Researcher: The target is Netrin receptor UNC5B-like isoform X1, from Neoptera: MTLYLKKTFTSVPYSVSVETDRNVELRCLPPEGVPPPRVYWLRNNVPIEPDNNMIVSSEGNLLIGQARLQDTANYTCVAENVAAKRLSDPALLTVYGKFSFASITLLRYACMPRG

The starting antibody Fv, numbered sequentially along each chain, is: VH: QVQLTESGPGLVAPSQSLSITCTVSGFSLTDIHVHWVRQPPGKGLEWLVVIDTNDDKYYNSALKSRLSISKDNSKSQVFLKMNSLQTDDTAMYYCARLTGDTYWGQGTTLTVSS VL: DIELTQSPATLSVTPGDSVSLSCRASQSVSSWLHWYQQKSHESPRLLIKYVSFLESGIPSRFSGSGSGTDFTLSINSVETEDFGMYFCQQSYSSVETFGGGTKLEIK

This is the structural model for those sequences.
């Protein structure tokens, strides 16, 4: 049996913007490999410390149950087996806060012509 | 150390309104979603409503016309209101955190009876 | 709202048997599916999150599998403490739902 891990991912994560509190799923399908590769993720090039809000699914996807402003980062999918280690291009997750009525009013005021 | 505690009237007449309060300790309400779930005696769990950290509210569509939810972050309290109670609204009512870490209150029993 | 259909409604087994409980969603919930156990007069207890991840303190005889619309909770060698109600829950939608439950009872 020849051991290998192809260079090209079957599917890579793409950059997304989400509101706070929404669920997030960053998808990754690893390259074909023998043995099948394991998948893990980097946040700003540092391996993710899993917690109850941030889980790597059995399919390799990164799941965030409740998006927080601090989750804004570049995320890289890593596929690895004994033959090789492959990294996706980073995908930017941008988490933004919801505009309140007061915030919307202030933005409109700030954009009004002076006079 | 995290605790959710429900308090409510216990017994209410048909056609009246329910008001129950969830008091949360160990978390700020600005950091968590709070859900309400009920369970009629001998039956399954029925999800009712969630209020998130942005004050967005999402309702069980079958009950939406009768439900309202609000919170007071400074008192660490979440309030559930249900109008036009019927006897089949008799249930245990739970508040819960279901996203991230999972915590359930002990529940408070509501009986709707004349 | 996304409907979760659990089957069977009741499962009667002898301790030591291995069992599988089914949860089927009316549309894909991806991996946003969780399993709860509830014993009489208690609040529900999270067993498995995100299809297959055991919650801390849950025995390894419990396992979960599936994706999309079809999910399975498996118990390898049922023990007497395992009897009770089992519910699936989806958090894919902001409007969440629970399945109708499966009662696991002694034969």
């Amino acid at each position: 049996m020849t051991l290998y891990l192809k260079k090209t991912f079957t599917s890579v994560p793409y950059s997304v913007s989400v509101e706070t509190d929404r669920n997030v799923e960053l998808r990754c399908l690893p390259p074909e490999g023998v043995p099948p590769p394991r998948v893990y993720w980097l946040r700003n090039n540092v391996p993710i410390e899993p917690d109850n809000n941030m889980i790597v699914s059995s399919e390799g996807n990164l799941l965030i149950g409740q998006a927080r402003l601090q989750d804004t980062a570049n995320y890289t999918c890593v596929a690895e087996n004994v033959a090789a280690k492959r990294l996706s291009d980073p995908a930017l997750l941008t988490v933004y806060g919801k505009f309140s009525f007061a915030s919307i009013t202030l933005l409109r005021y700030a954009c009004m012509p002076r006079g | 150390q995290v605790q959710l505690t429900e308090s409510g009237p216990g017994l209410v007449a048909p056609s009246q309104s329910l008001s129950i309060t969830c008091t949360v300790s160990g978390f700020s309400l600005t950091d968590i979603h709070v859900h309400w779930v009920r369970q009629p005696p001998g039956k399954g769990l029925e999800w009712l409503v969630v209020i998130d950290t942005n004050d967005d509210k999402y309702y069980n569509s079958a009950l939406k016309s009768r439900l309202s939810i609000s919170k007071d972050n400074s008192k660490s309290q979440v309030f559930l209101k249900m109008n036009s109670l019927q006897t089949d609204d008799t249930a245990m009512y739970y508040c819960a955190r279901l996203t991230g870490d999972t915590y359930w209150g002990q529940g408070t029993t509501l009986t709707v009876s004349s | 709202d996304i409907e979760l259909t659990q089957s069977p409604a009741t499962l009667s087994v002898t301790p030591g048997d291995s069992v599988s409980l089914s949860c089927r969603a009316s549309q894909s919930v991806s991996s946003w599916l969780h399993w709860y156990q509830q014993k009489s007069h208690e609040s529900p207890r999270l067993l498995i999150k995100y299809v297959s991840f055991l919650e801390s303190g849950i025995p390894s005889r419990f396992s979960g599998s599936g994706s999309g619309t079809d999910f399975t909770l498996s118990i390898n060698s049922v023990e007497t403490e395992d009897f009770g109600m089992y519910f699936c829950q989806q958090s894919y939608s902001s409007v969440e739902t629970f399945g109708g439950g499966t009662k696991l009872e002694i034969k």

Modeller: Every structure and binding outcome here comes from prediction, not measurement.

Researcher: The first step is VL S52T+F53H, in CDR-L2. True or false: this variant is predicted to bind less tightly than the start.

Modeller: False; predicted binding is tighter, making it the template, the design we build on. VL His53 keeps the phenylalanine's contact with target Ile55 and adds a hydrogen bond to the target's Val56 backbone. VL Thr52 grazes target Ser58, where serine had no steady contact. A polar ring may suit this spot, but neither edit is tested alone.

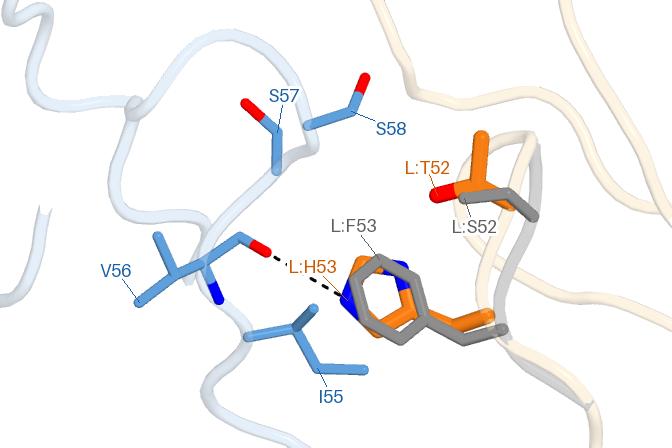
VL S52T+F53H beside target Ile55 to Ser58, with old side chains gray, new ones orange and target residues blue. Here and below, any dashes link polar atoms that lie close in one sampled model; some don't hold up in repeat predictions, and the text doesn't count them.

Researcher: Does VH H33K, in CDR-H1, leave predicted binding unchanged?

Modeller: No, it rises greatly, and the edit joins the template. Both side chains lie against target Asp21 and Gln66, but the hydrogen bond moves from the aspartate's side chain to its backbone. VH Thr99 also gains contact with target Gly65. A flexible, positive side chain plausibly suits this acidic loop.

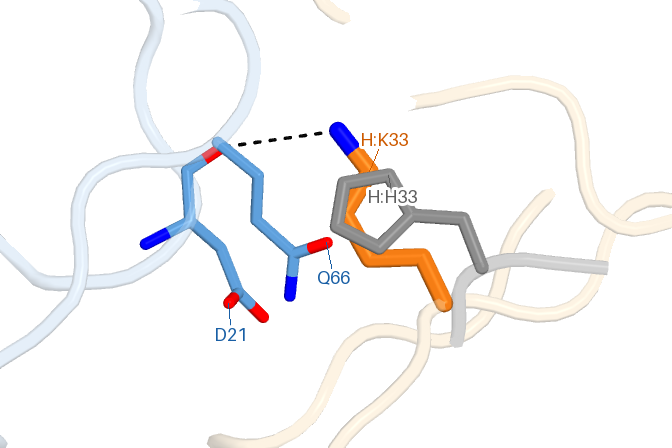
VH H33K with target Asp21 and Gln66.

Researcher: Would VH I32Q, next door, make predicted binding worse or better?

Modeller: Neither, so the template stays. Isoleucine only brushes target Gln66, and glutamine brushes both that and target Arg68. VH Lys33 stops packing against target Gln66 at no evident cost.

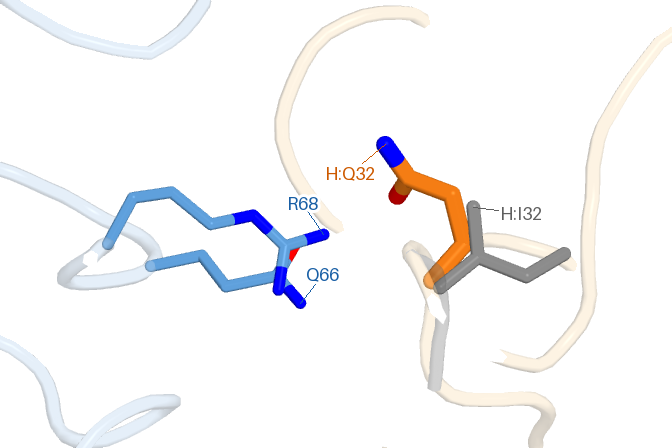
VH I32Q near target Gln66 and Arg68.

Researcher: True or false: the VH K33F variant is expected to bind less tightly than the template.

Modeller: True, predicted binding weakens, so lysine stays. The ring rests against target Glu19, Asp21 and Arg22, and its own backbone bonds to that aspartate. However, phenylalanine has neither lysine's charge nor its side-chain hydrogen bond, and the new packing apparently cannot compensate.

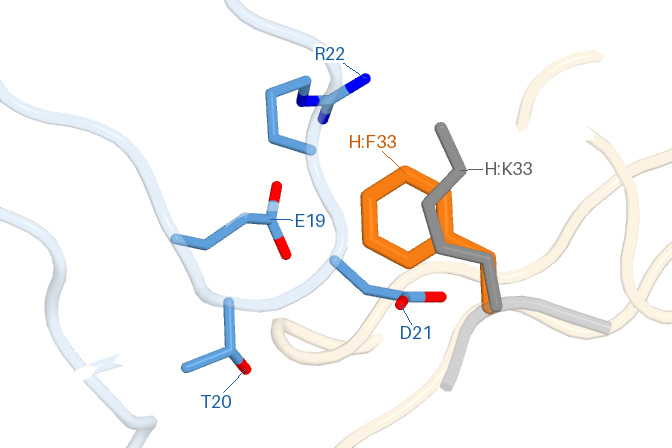
VH K33F with target Glu19 to Arg22, the old binder laid onto the new pose.

Researcher: Does VH D101N, in CDR-H3, leave modelled binding unchanged?

Modeller: Yes, essentially, and the template keeps aspartate. Asparagine preserves the hydrogen bond to target Asn52 and adds some packing there, which suggests this neutral partner needs no charge opposite it.

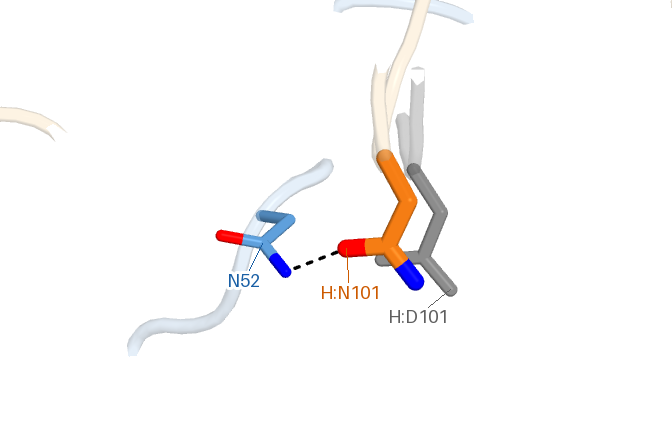
VH D101N beside target Asn52.

Researcher: The next step combines VH N54Q+Y58F with VL V29I+S94D. Would predicted binding be worse or better?

Modeller: Better, and all four enter the template. In CDR-L3, VL Asp94 forms a salt bridge with target Arg22, which serine hardly reached. In CDR-H2, VH Phe58 packs against that arginine, replacing tyrosine's hydrogen bond. VH Gln54 gives up asparagine's bonds to target Thr20 and adds one to the backbone of target Lys98. VL position 29 has no steady contact either way. The gain may come from the fit around those two basic residues, but no single edit can be credited.

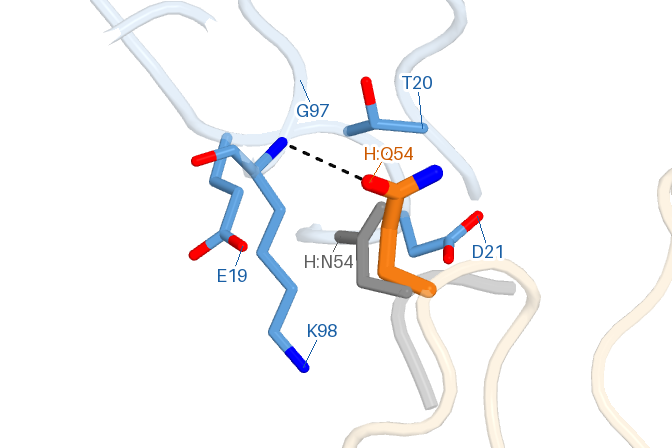
VH N54Q with target Thr20, Asp21 and Lys98.

Researcher: True or false: VH D52R+F58P, both in CDR-H2, loosens predicted binding.

Modeller: True, so the template stands. VH Asp52 had a salt bridge to target Arg22, whereas arginine puts a like charge beside it. Proline loses the ring's contact with the same residue and may distort the loop. Either change could explain the drop.

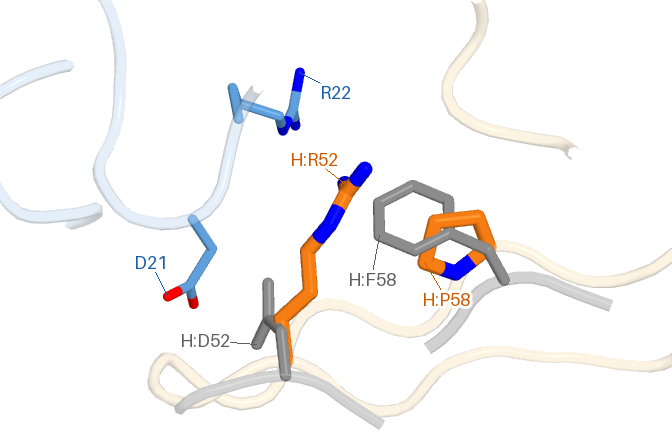
VH D52R+F58P with target Asp21 and Arg22.

Researcher: Does VL Y50M+Y92V leave computed binding unchanged?

Modeller: Yes, roughly, and neither edit is kept. In CDR-L2, methionine covers target Ile55 and Leu63 as tyrosine did, while VL Lys49 gains contact with that isoleucine. In CDR-L3, position 92 bonds to target Asn23 through its backbone, which valine also supplies. Neither ring seems essential.

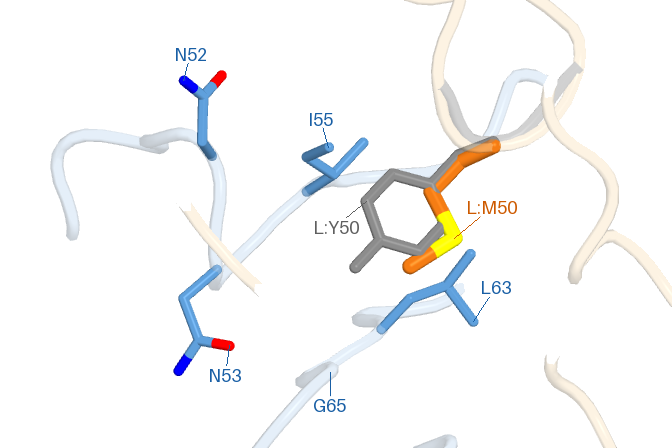
VL Y50M near target Ile55 and Leu63.

Researcher: Would VH T53S with VL K49R+Y50R+Y92K make predicted binding worse or better?

Modeller: Far worse, and the template is retained. The variant has no reliable pose, so its contacts are unknown. In the template, VH Thr53 bonds to and packs against target Asp21, framework VL Lys49 skims target Asn52, and VL Tyr92 bonds to target Asn23. VL Tyr50 covers the target's hydrophobic Ile55 and Leu63, where a charge might be unwelcome, though this step cannot isolate a cause.

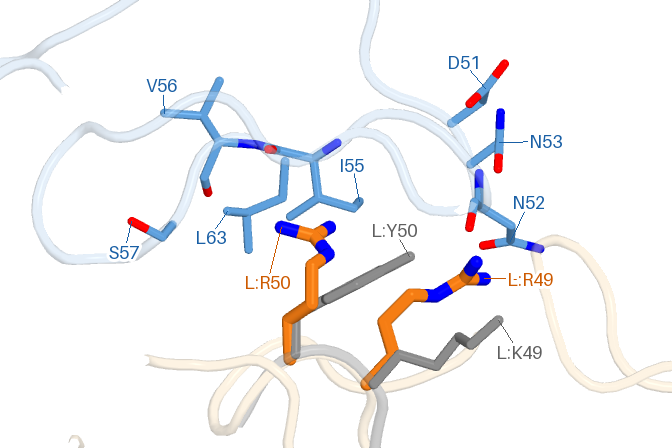
VL K49R+Y50R near target Asn52, Ile55 and Leu63, the variant laid onto the earlier design's pose.

Researcher: True or false: VH G100L with VL T52L is modelled to bind less tightly than the template.

Modeller: False; predicted binding is roughly equal, and neither is carried forward. In CDR-H3, glycine lightly touched target Asn52 and Asn53, while leucine packs against target Asn53 and Gln66. VL position 52 still only grazes target Ser58. New hydrogen bonds appear elsewhere, but VH Thr99 loses contact with target Gly65, so gains and losses may cancel.

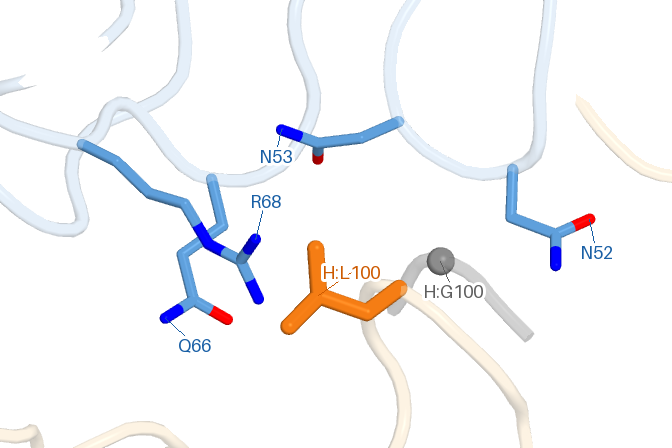
VH G100L with target Asn52, Asn53 and Gln66.

Researcher: Does VL D94Q leave predicted binding unchanged?

Modeller: Yes, near enough, so aspartate stays. Glutamine still lies against target Arg22 but loses the salt bridge. That suggests the bridge alone does not account for the earlier four-edit gain.

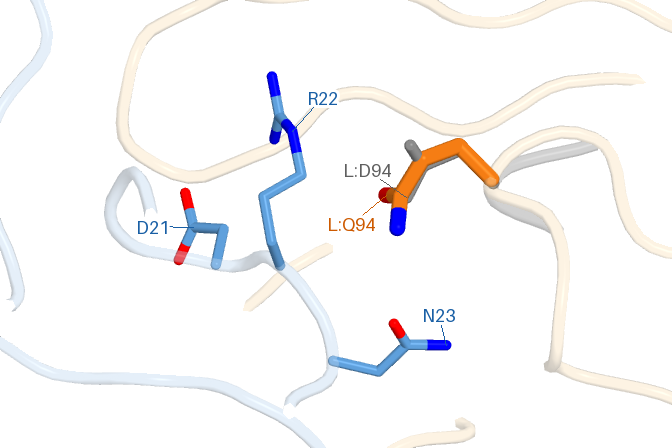
VL D94Q beside target Asp21, Arg22 and Asn23.

Researcher: Would VH K33N+Q54N+D55G+F58Y be expected to worsen binding or improve it?

Modeller: Predicted binding is far worse, so the template holds. VH Asn33 still bonds to target Asp21, but lacks lysine's charge and reach. VH Asn54 trades the bonds to target Lys98 for one to target Glu19. VH Gly55 loses a faint contact with target Lys98, and VH Tyr58 scarcely meets target Arg22, where phenylalanine packed. VH Asp31 also loses its bond to target Gln66. Earlier steps make the lost lysine a suspect, but the edits cannot be separated.

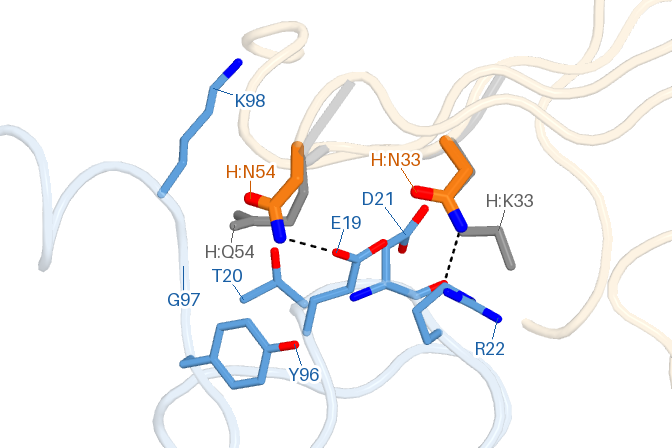
VH K33N+Q54N with target Glu19, Asp21 and Lys98, the old binder laid onto the new pose.

Researcher: True or false: VH D55E with VL W32T weakens predicted binding.

Modeller: True, and both are set aside. VL Trp32, in CDR-L1, spreads across target Asn23, Val24, Leu63, Ile64 and Gly65 and hydrogen-bonds to target Glu25. The much smaller threonine holds none of these. VH position 55 loses only a glancing contact with target Lys98, so the missing tryptophan is the likelier cause.

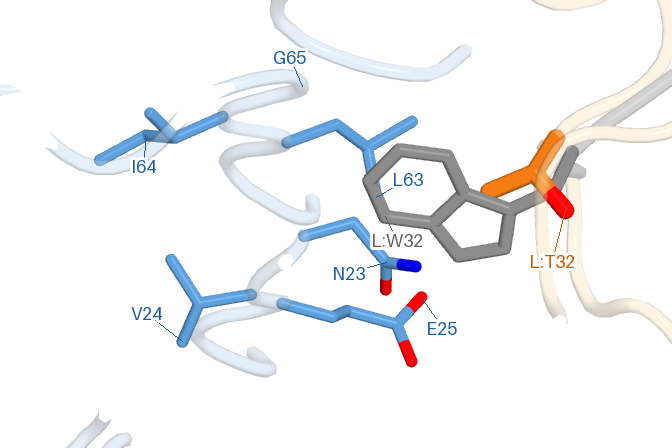
VL W32T with target Asn23 to Glu25 and Leu63 to Gly65.

Researcher: Does VH I32N+D101T leave modelled binding unchanged?

Modeller: Yes, about the same, and the template stays. VH Asn32 remains peripheral, brushing target Gln66 and Arg68. VH Thr101 bonds to target Asn52, just as aspartate and asparagine do.

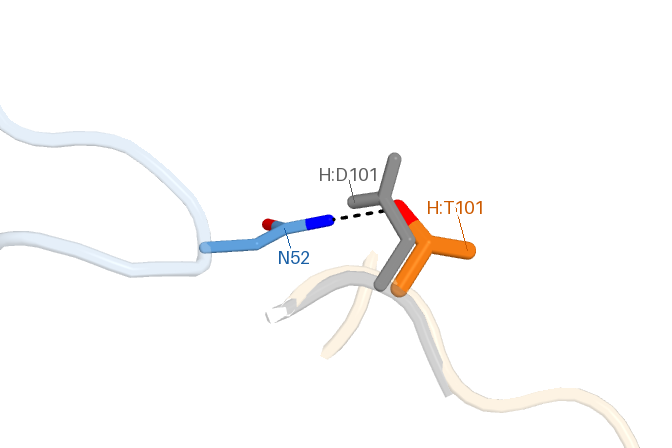
VH D101T beside target Asn52.

Researcher: Would VH K33D with VL S30P+Y50H+D94G make predicted binding worse or better?

Modeller: Far worse, so none is kept, and there is no dependable pose to explain why. VH Asp33 would put a negative charge near target Asp21. In VL, proline removes the serine that bonds to target Glu25, histidine is a smaller, more polar cover for target Ile55 and Leu63, and glycine has no side chain for target Arg22. Any of these could contribute.

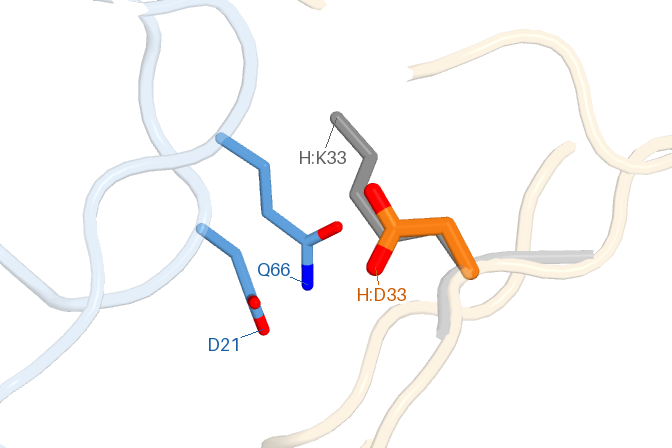
VH K33D near target Asp21 and Gln66, the variant laid onto the earlier design's pose.

Researcher: Which design is best overall?

Modeller: The template carrying VH H33K+N54Q+Y58F and VL V29I+S52T+F53H+S94D has a confidently modelled interface and is predicted to bind far better than the start: VH: QVQLTESGPGLVAPSQSLSITCTVSGFSLTDIKVHWVRQPPGKGLEWLVVIDTQDDKFYNSALKSRLSISKDNSKSQVFLKMNSLQTDDTAMYYCARLTGDTYWGQGTTLTVSS VL: DIELTQSPATLSVTPGDSVSLSCRASQSISSWLHWYQQKSHESPRLLIKYVTHLESGIPSRFSGSGSGTDFTLSINSVETEDFGMYFCQQSYSDVETFGGGTKLEIK

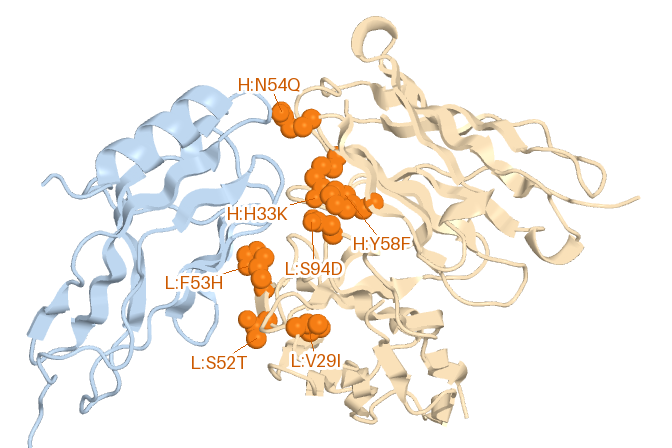
The final complex, with the target pale blue, the binder pale orange and side chains differing from the start as orange spheres.

Researcher: What does this target want from a binder?

Modeller: The predictions most clearly favor lysine at VH 33, against target Asp21. Combined edits also support aspartate at VH 52 and phenylalanine at VH 58 around target Arg22, glutamine at VH 54 beside target Lys98, and a broad tryptophan at VL 32. The target's Ile55 and Leu63 patch accepts tyrosine or methionine at VL 50, with histidine alongside at VL 53. A small hydrogen-bonding residue seems enough at VH 101, and VL 94 takes aspartate or glutamine.

They disfavor phenylalanine at VH 33. Less certainly, because other edits accompany them, they argue against short or acidic residues there, positive charge at VH 52 or VL 50, proline at VH 58, and shrinking VL Trp32.